The target was the FAD assembly factor SdhE from an Alphaproteobacteria bacterium.

Target sequence: MSESQQDKVRRLIYQSCYTGTRETDTLLCQFAKDTLSDMDETELNSYEDLLELGDPAIWGIVSGQLETPANFNRLALDRLITHVKSRQ

Starting binder sequence: GEEERRRRRLRRLERAFWRAAFKIYKENEDFLNIDDEEDREFVRGFFEGSMYELVRNESGDNVKKAAELFKEFLDEFKADKERRRRQ

Computed backbone of the complex, before any changes:
């Protein structure tokens, strides 16, 4: 049985709120709660790939300290960057 | 190379673990409130410990064992909350 898009959204919110360090999981948790239900399947897949990079890589990329991986789908990453900048 | 293949396998195991853990979370969603700090700390503490074991053992059997352990720890968490409510 394939995962429904609703269950995928719920799972990814869950992962966002419980992954990584204390400092970064509040940011990802809030982004996921605000944004993931509006994403289509392609954007959700991009976000899952982003989470799998791990918190240090995510934070490094968002802050501009690290480059994104080659051929990385940036759909969700670009939304996360916009979200972070709008909260500053 | 060999290290990159290992990293890909660990990512596959991590994804499988999150799916299994989410199934248990979903079954207990009426009790666990994602916005409650105590509930978040319980869930985070368990997954950090379980992810360490998954990485260390690099085994899909540990995914199943971790899910079973999560259920056991959740039962204790429920019992502890009930005891505190009675005080």
């Amino acid at each position: 049985m394939s995962e429904s898009q609703q269950d995928k959204v719920r799972r990814l919110i869950y992962q966002s709120c419980y992954t990584g360090t204390r400092e970064t999981d509040t940011l990802l948790c809030q982004f996921a709660k605000d944004t993931l239900s509006d994403m289509d399947e392609t954007e959700l897949n991009s976000y899952e790939d982003l989470l799998e990079l791990g918190d240090p890589a995510i934070w490094g990329i968002v802050s501009g300290q690290l480059e994104t991986p080659a051929n990385f789908n940036r759909l969700a990453l670009d939304r996360l960057i916009t979200h972070v900048k709008s909260r500053q | 190379g060999e290290e990159e293949r290992r990293r890909r396998r660990l990512r596959r195991l991590e994804r499988a673990f999150w799916r299994a853990a989410f199934k248990i979370y979903k079954e207990n969603e009426d009790f666990l409130n994602i916005d409650d700090e105590e509930d978040r700390e319980f869930v985070r503490g368990f997954f950090e410990g379980s992810m360490y074991e998954l990485v260390r053992n690099e085994s899909g059997d540990n995914v199943k064992k971790a899910a079973e352990l999560f259920k056991e720890f959740l039962d204790e968490f429920k019992a502890d909350k009930e005891r505190r409510r009675r005080q």

All structures and outcomes here came from computed predictions of the interface, and no affinity was measured.

The first mutant changed F to N at position 47, in the binder's second helix, where the ring had packed on target Y14. The mutation was predicted to favor binding and became the current lead. N47 hydrogen-bonded to Y14, while binder W18 lost contact with target Y18. A small amide probably suited the tyrosine's polar hydroxyl better than a phenyl ring did.

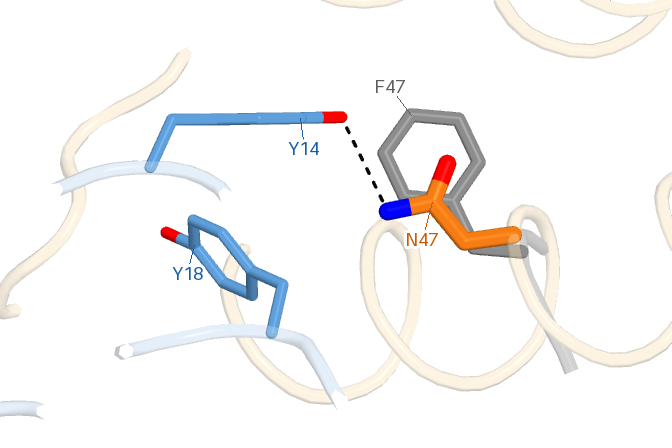
F to N at position 47 beside target Y14 and Y18, with the old side chain gray, the new one orange and target residues blue. Each close-up shows one of several predicted models, with close polar atoms joined by dashes; a bond that most other predictions lack is treated as absent in the text.

Next came N to S at position 33, a binder loop site with no lasting target contact. Predicted affinity held steady, and the lead was unchanged. S33 only grazed target Y18, so this exchange of small polar residues probably had little to act on.

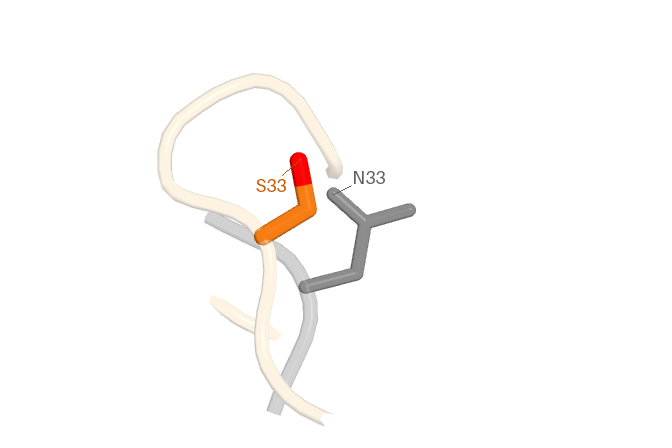
N to S at position 33, with no target residue near enough to draw.

R to V at position 40 shortened a second-helix side chain that rested on target Y18. This mutant was expected to bind about as well as the current lead and was not kept. V40 still touched Y18, and binder R44 joined it there. A hydrocarbon surface apparently sufficed for that contact.

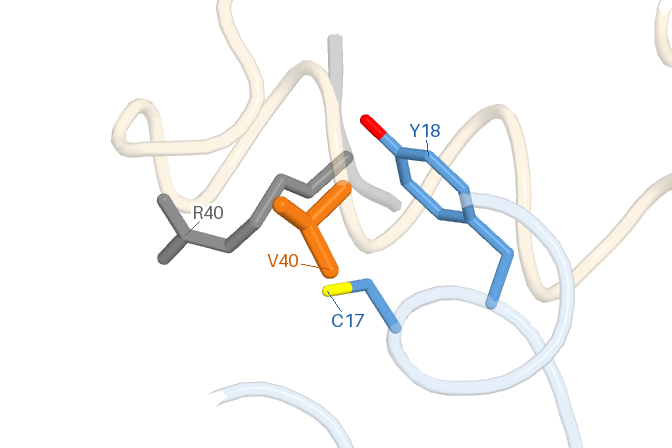
R to V at position 40, with target C17 and Y18.

F to R at position 22 replaced a first-helix ring that lay against target R10, R11 and Y14. Binding was predicted to be far poorer, and the mutation was dropped. No reliable bound arrangement emerged. Losing the ring and bringing a positive charge beside the target's arginines were both plausible causes.

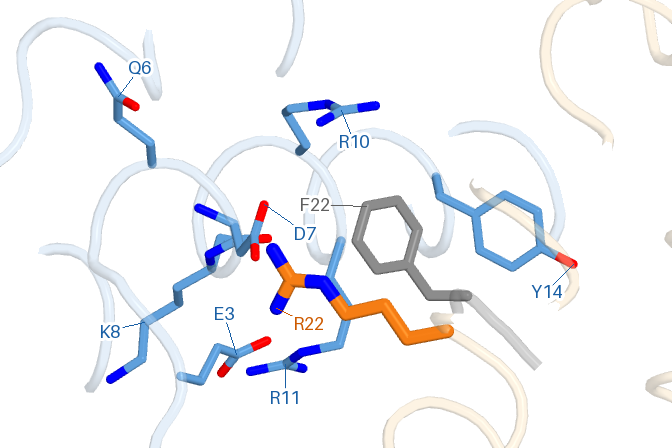
F to R at position 22, overlaid on the earlier design's pose, with target residues including D7, R10, R11 and Y14.

R to H at position 11 altered a first-helix residue that just brushed target E52. Its computed influence on binding was neutral, so the lead stood. H11 lay against E52 and hydrogen-bonded to it, but a polar contact at the edge of the interface may have gained little over contact with water.

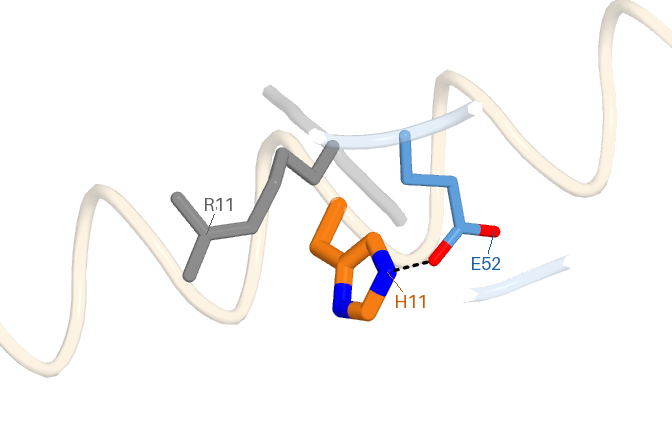
R to H at position 11, with target E52.

Y to A at position 25 removed a first-helix ring that leaned on target Y14. Predicted affinity fell sharply, and Y25 was retained. The mutant could not be placed on the target with confidence. A methyl group presumably covered too little of the surface that the ring had buried.

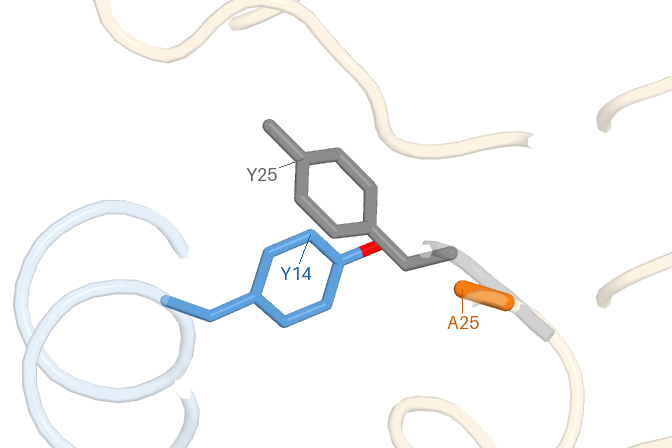
Y to A at position 25, with target Y14.

A to T at position 21 enlarged a first-helix residue that had hardly reached target Y14. The mutant was expected to bind much more avidly and became the current lead, carrying N47 with it. T21 hydrogen-bonded to Y14. Binder Y25 gained a hydrogen bond to target Y18 and binder R44 settled against that ring, while binder V43 left Y14. The new hydroxyl probably supplied a well-placed partner for Y14 and helped seat the neighboring side chains.

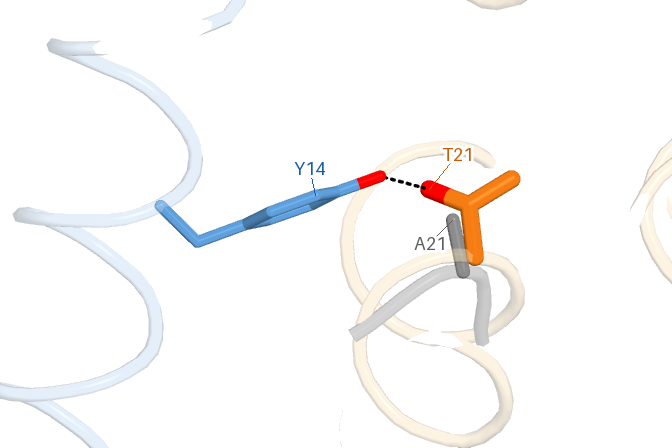
A to T at position 21, with target Y14.

E to A at position 48 trimmed a residue of the binder's second helix that had no persistent target contact. Modelled binding was comparable, and the mutation was not adopted. A48 also stayed clear of the target, suggesting that the charge here mattered little.

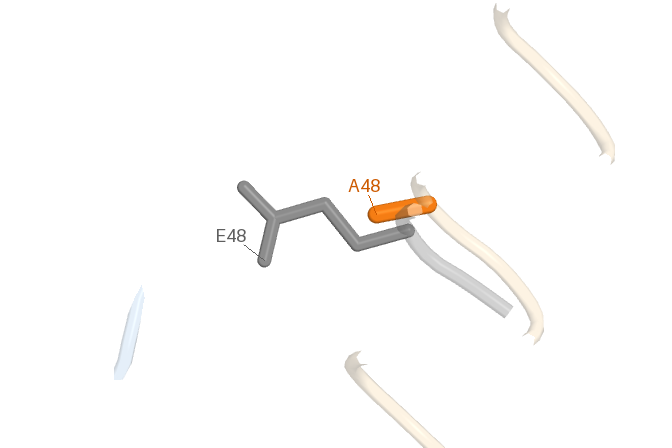
E to A at position 48, with no target residue within drawing range.

L to I at position 32 reshaped a binder loop residue that made no regular contact with the target. The predicted effect was neutral, and the lead remained. I32 reached target Y18, binder R44 touched target T19, and binder E48 hydrogen-bonded to the backbone of target G20. The contacts did not explain why these additions brought no benefit.

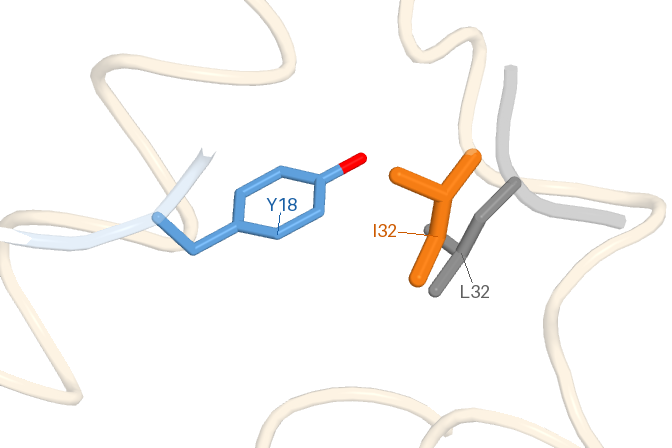
L to I at position 32, with target Y18.

W to M at position 18 replaced a first-helix indole spanning target Y14, Q15 and T19. Predicted affinity fell, so W18 stayed. M18 kept Q15 and T19 but lost Y14. Binder N47 picked up T19, while binder R40 lost its salt bridge to target D25. The slender methionine probably could not match the indole's broad face.

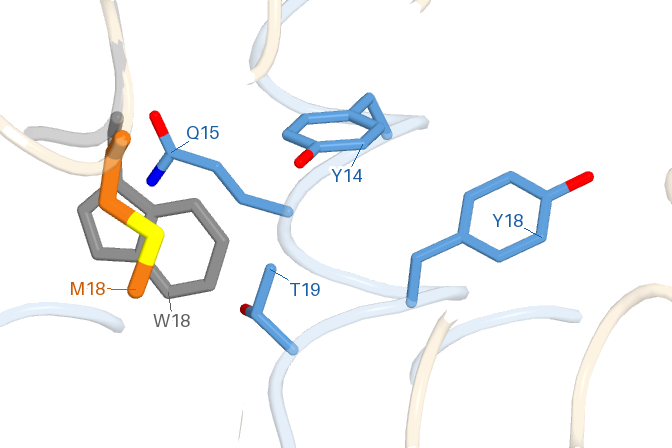
W to M at position 18, with target Y14, Q15, Y18 and T19.

R to D at position 19 reversed a first-helix charge. The arginine had paired with target E48 while lying against the similarly charged target R11. The mutant was expected to bind less avidly and was set aside. D19 formed a salt bridge with target R11, but binder R15 abandoned target D49 and E52 for target E3 and E48, also nearing target R11. Relieving the local repulsion apparently did not repay the disruption of the surrounding charge pairs.

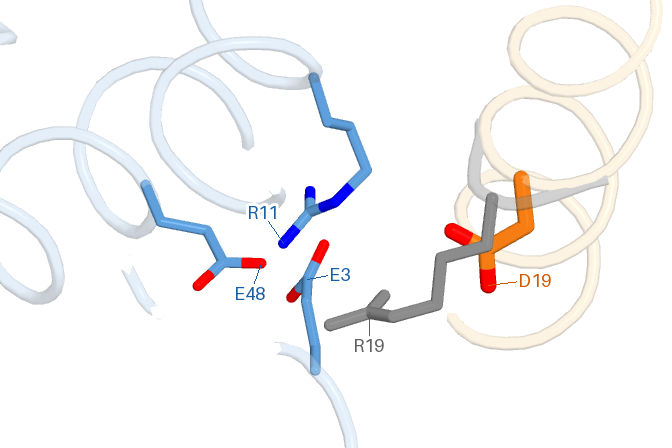
R to D at position 19, with target E3, R11 and E48.

K to Y at position 26 replaced a first-helix lysine that formed a salt bridge with target D7 and lay along target R10. Binding was predicted to be poorer, and the mutation was discarded. Y26 packed against R10 and hydrogen-bonded to it, but the D7 pairing vanished, as did the bridge from binder E29 to R10. A bulky, rigid ring may have fitted this charged patch awkwardly.

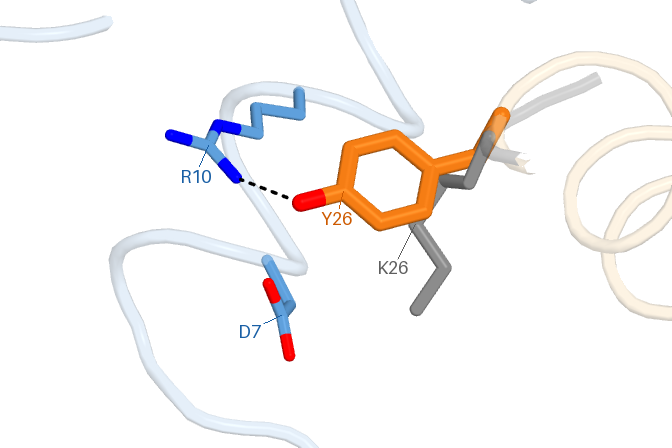
K to Y at position 26, with target D7 and R10.

F to Y at position 22 added a hydroxyl to the ring sitting on target R10, R11 and Y14. The computed influence on binding was neutral, and F22 remained in the lead. Y22 preserved those contacts and hydrogen-bonded to target D7, while binder K26 came away from R10. The shared aromatic ring seemed to be what counted.

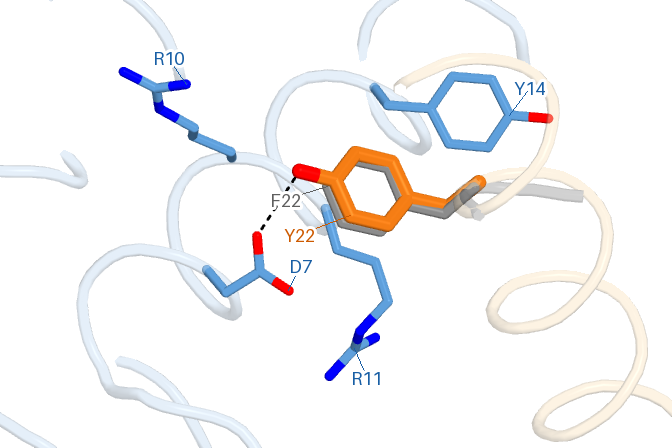
F to Y at position 22, with target D7, R10, R11 and Y14.

Y to V at position 25 replaced a tyrosine that by now rested on target Y14 and Y18 and hydrogen-bonded to the latter. Predicted affinity dropped steeply, and the lead was unchanged. V25 touched only Y14. Binder V43 returned to Y14, and binder R40 lost its bridge to target D25. As with alanine, a small nonpolar side chain seemed unable to substitute for the ring.

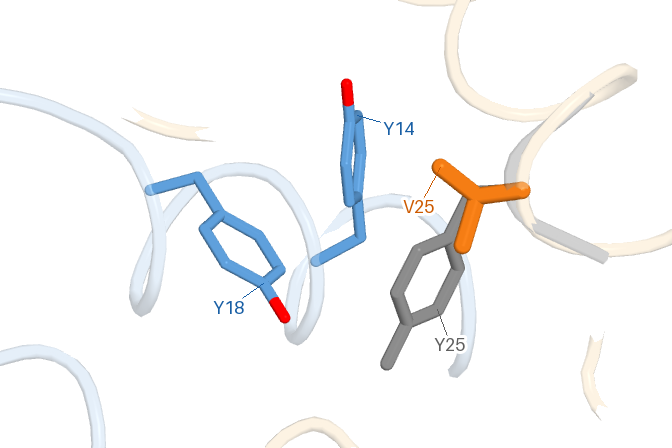
Y to V at position 25, with target Y14 and Y18.

K to Q at position 26 removed the charge from the residue contacting target D7 and R10. The mutant was expected to bind much as the current lead did and was not carried forward. Q26 only skimmed those residues, binder E29 lost its bridge to R10, and binder R44 reached target T19. The salt bridges here thus looked dispensable, pointing to size or shape as the likelier problem with tyrosine.

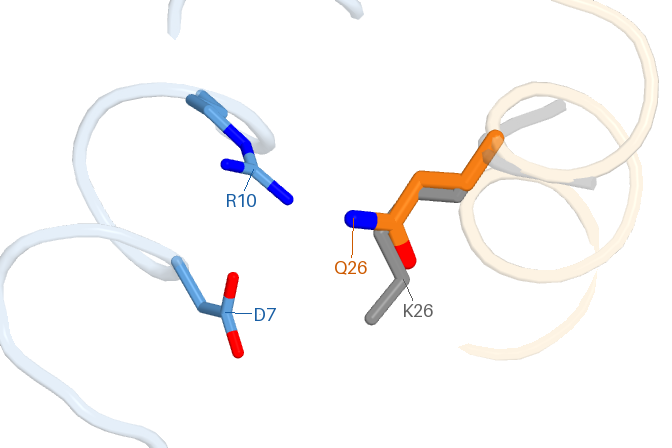
K to Q at position 26, with target D7 and R10.

F to E at position 22 put an acid in place of the ring against target R10, R11 and Y14. Modelled binding was far poorer, and the mutant was rejected. E22 lost that packing and sat near the likewise negative target D7. The binder shifted, with its W18 meeting target R11 and its R15 trading target D49 and E52 for target E48. Since either charge fared badly here and tyrosine was tolerated, loss of the ring was the likely common cause.

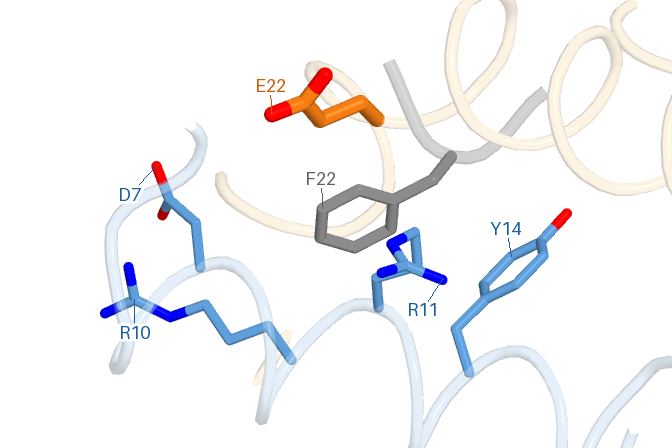
F to E at position 22, with target D7, R10, R11 and Y14.

R to K at position 44 altered a second-helix residue that lay on target Y18, hydrogen-bonded to the target G20 backbone and paired with target D25. The mutation was predicted to be neutral for binding, and R44 was kept. K44 lost the backbone bond but retained Y18 and the D25 salt bridge. A long, positive side chain appeared to be enough.

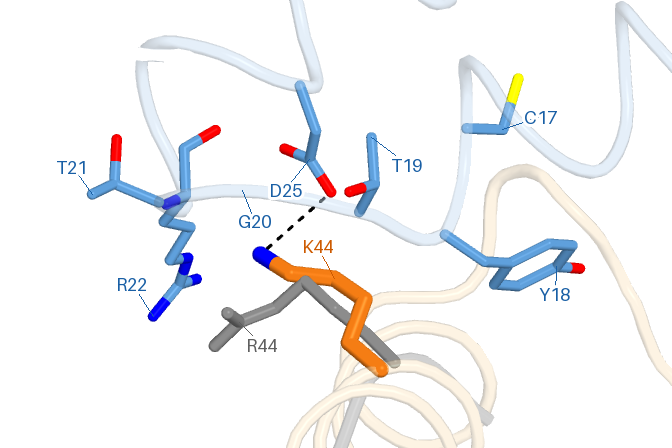
R to K at position 44, with target residues including Y18, G20 and D25.

Y to E at position 25 swapped the ring bridging target Y14 and Y18 for a carboxylate. Predicted affinity fell heavily, and the lead stood. E25 kept only Y14. Binder R11 gained a hydrogen bond to the target E52 backbone, and the binder I34 backbone bonded to target Y18. However, binder R15 lost target D49, and binder K26 and E29 let go of target R10. Like alanine and valine, glutamate probably lacked the broad surface this site needed.

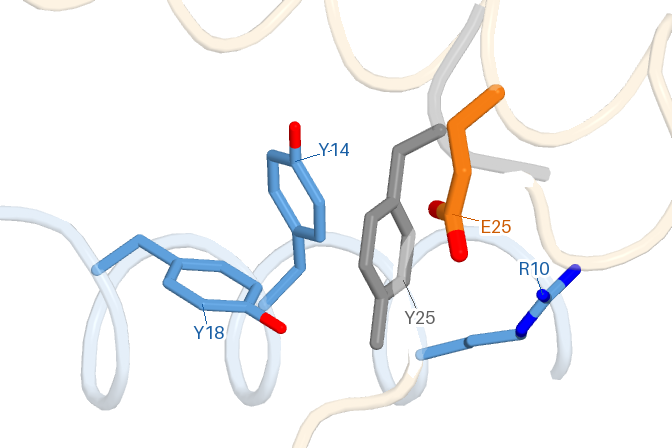
Y to E at position 25, with target R10, Y14 and Y18.

The best design overall combined F to N at position 47 with A to T at position 21. It was predicted to bind far better than the starting design, with a confidently modelled interface.

Final binder sequence: GEEERRRRRLRRLERAFWRATFKIYKENEDFLNIDDEEDREFVRGFNEGSMYELVRNESGDNVKKAAELFKEFLDEFKADKERRRRQ

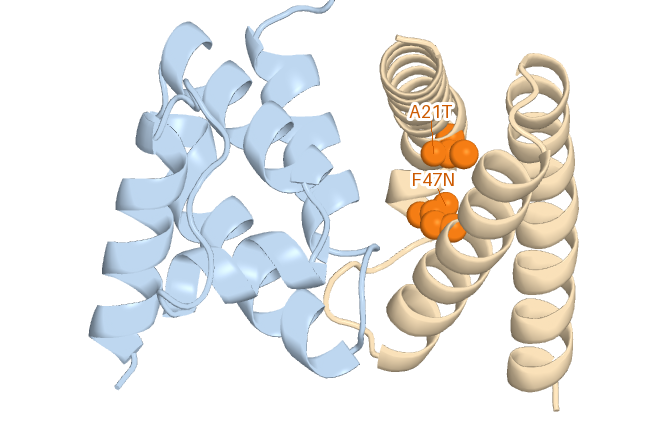
The whole final complex, with the target pale blue, the binder pale orange and the side chains that differ from the start as orange spheres.

Overall, the predictions favored a binder built around target Y14 and Y18. Aromatic side chains carried the interface: W at binder position 18, F or Y at 22, and Y at 25. Small hydrogen-bonding residues, T at 21 and N at 47, complemented them by engaging target Y14, with N47 also reaching the target Y18 backbone in the final model.

Around that core, the predictions preferred R over D at binder position 19, near target E48, and accepted R or K at 44, facing target D25, and K or Q at 26. Binder positions 11, 32, 33, 40 and 48 tolerated the substitutions tried. The changes to avoid were nonaromatic replacements at 18 and especially at 22 or 25, an acid at 19, and a bulky ring at 26. Extra contacts at the periphery did not by themselves improve predicted binding.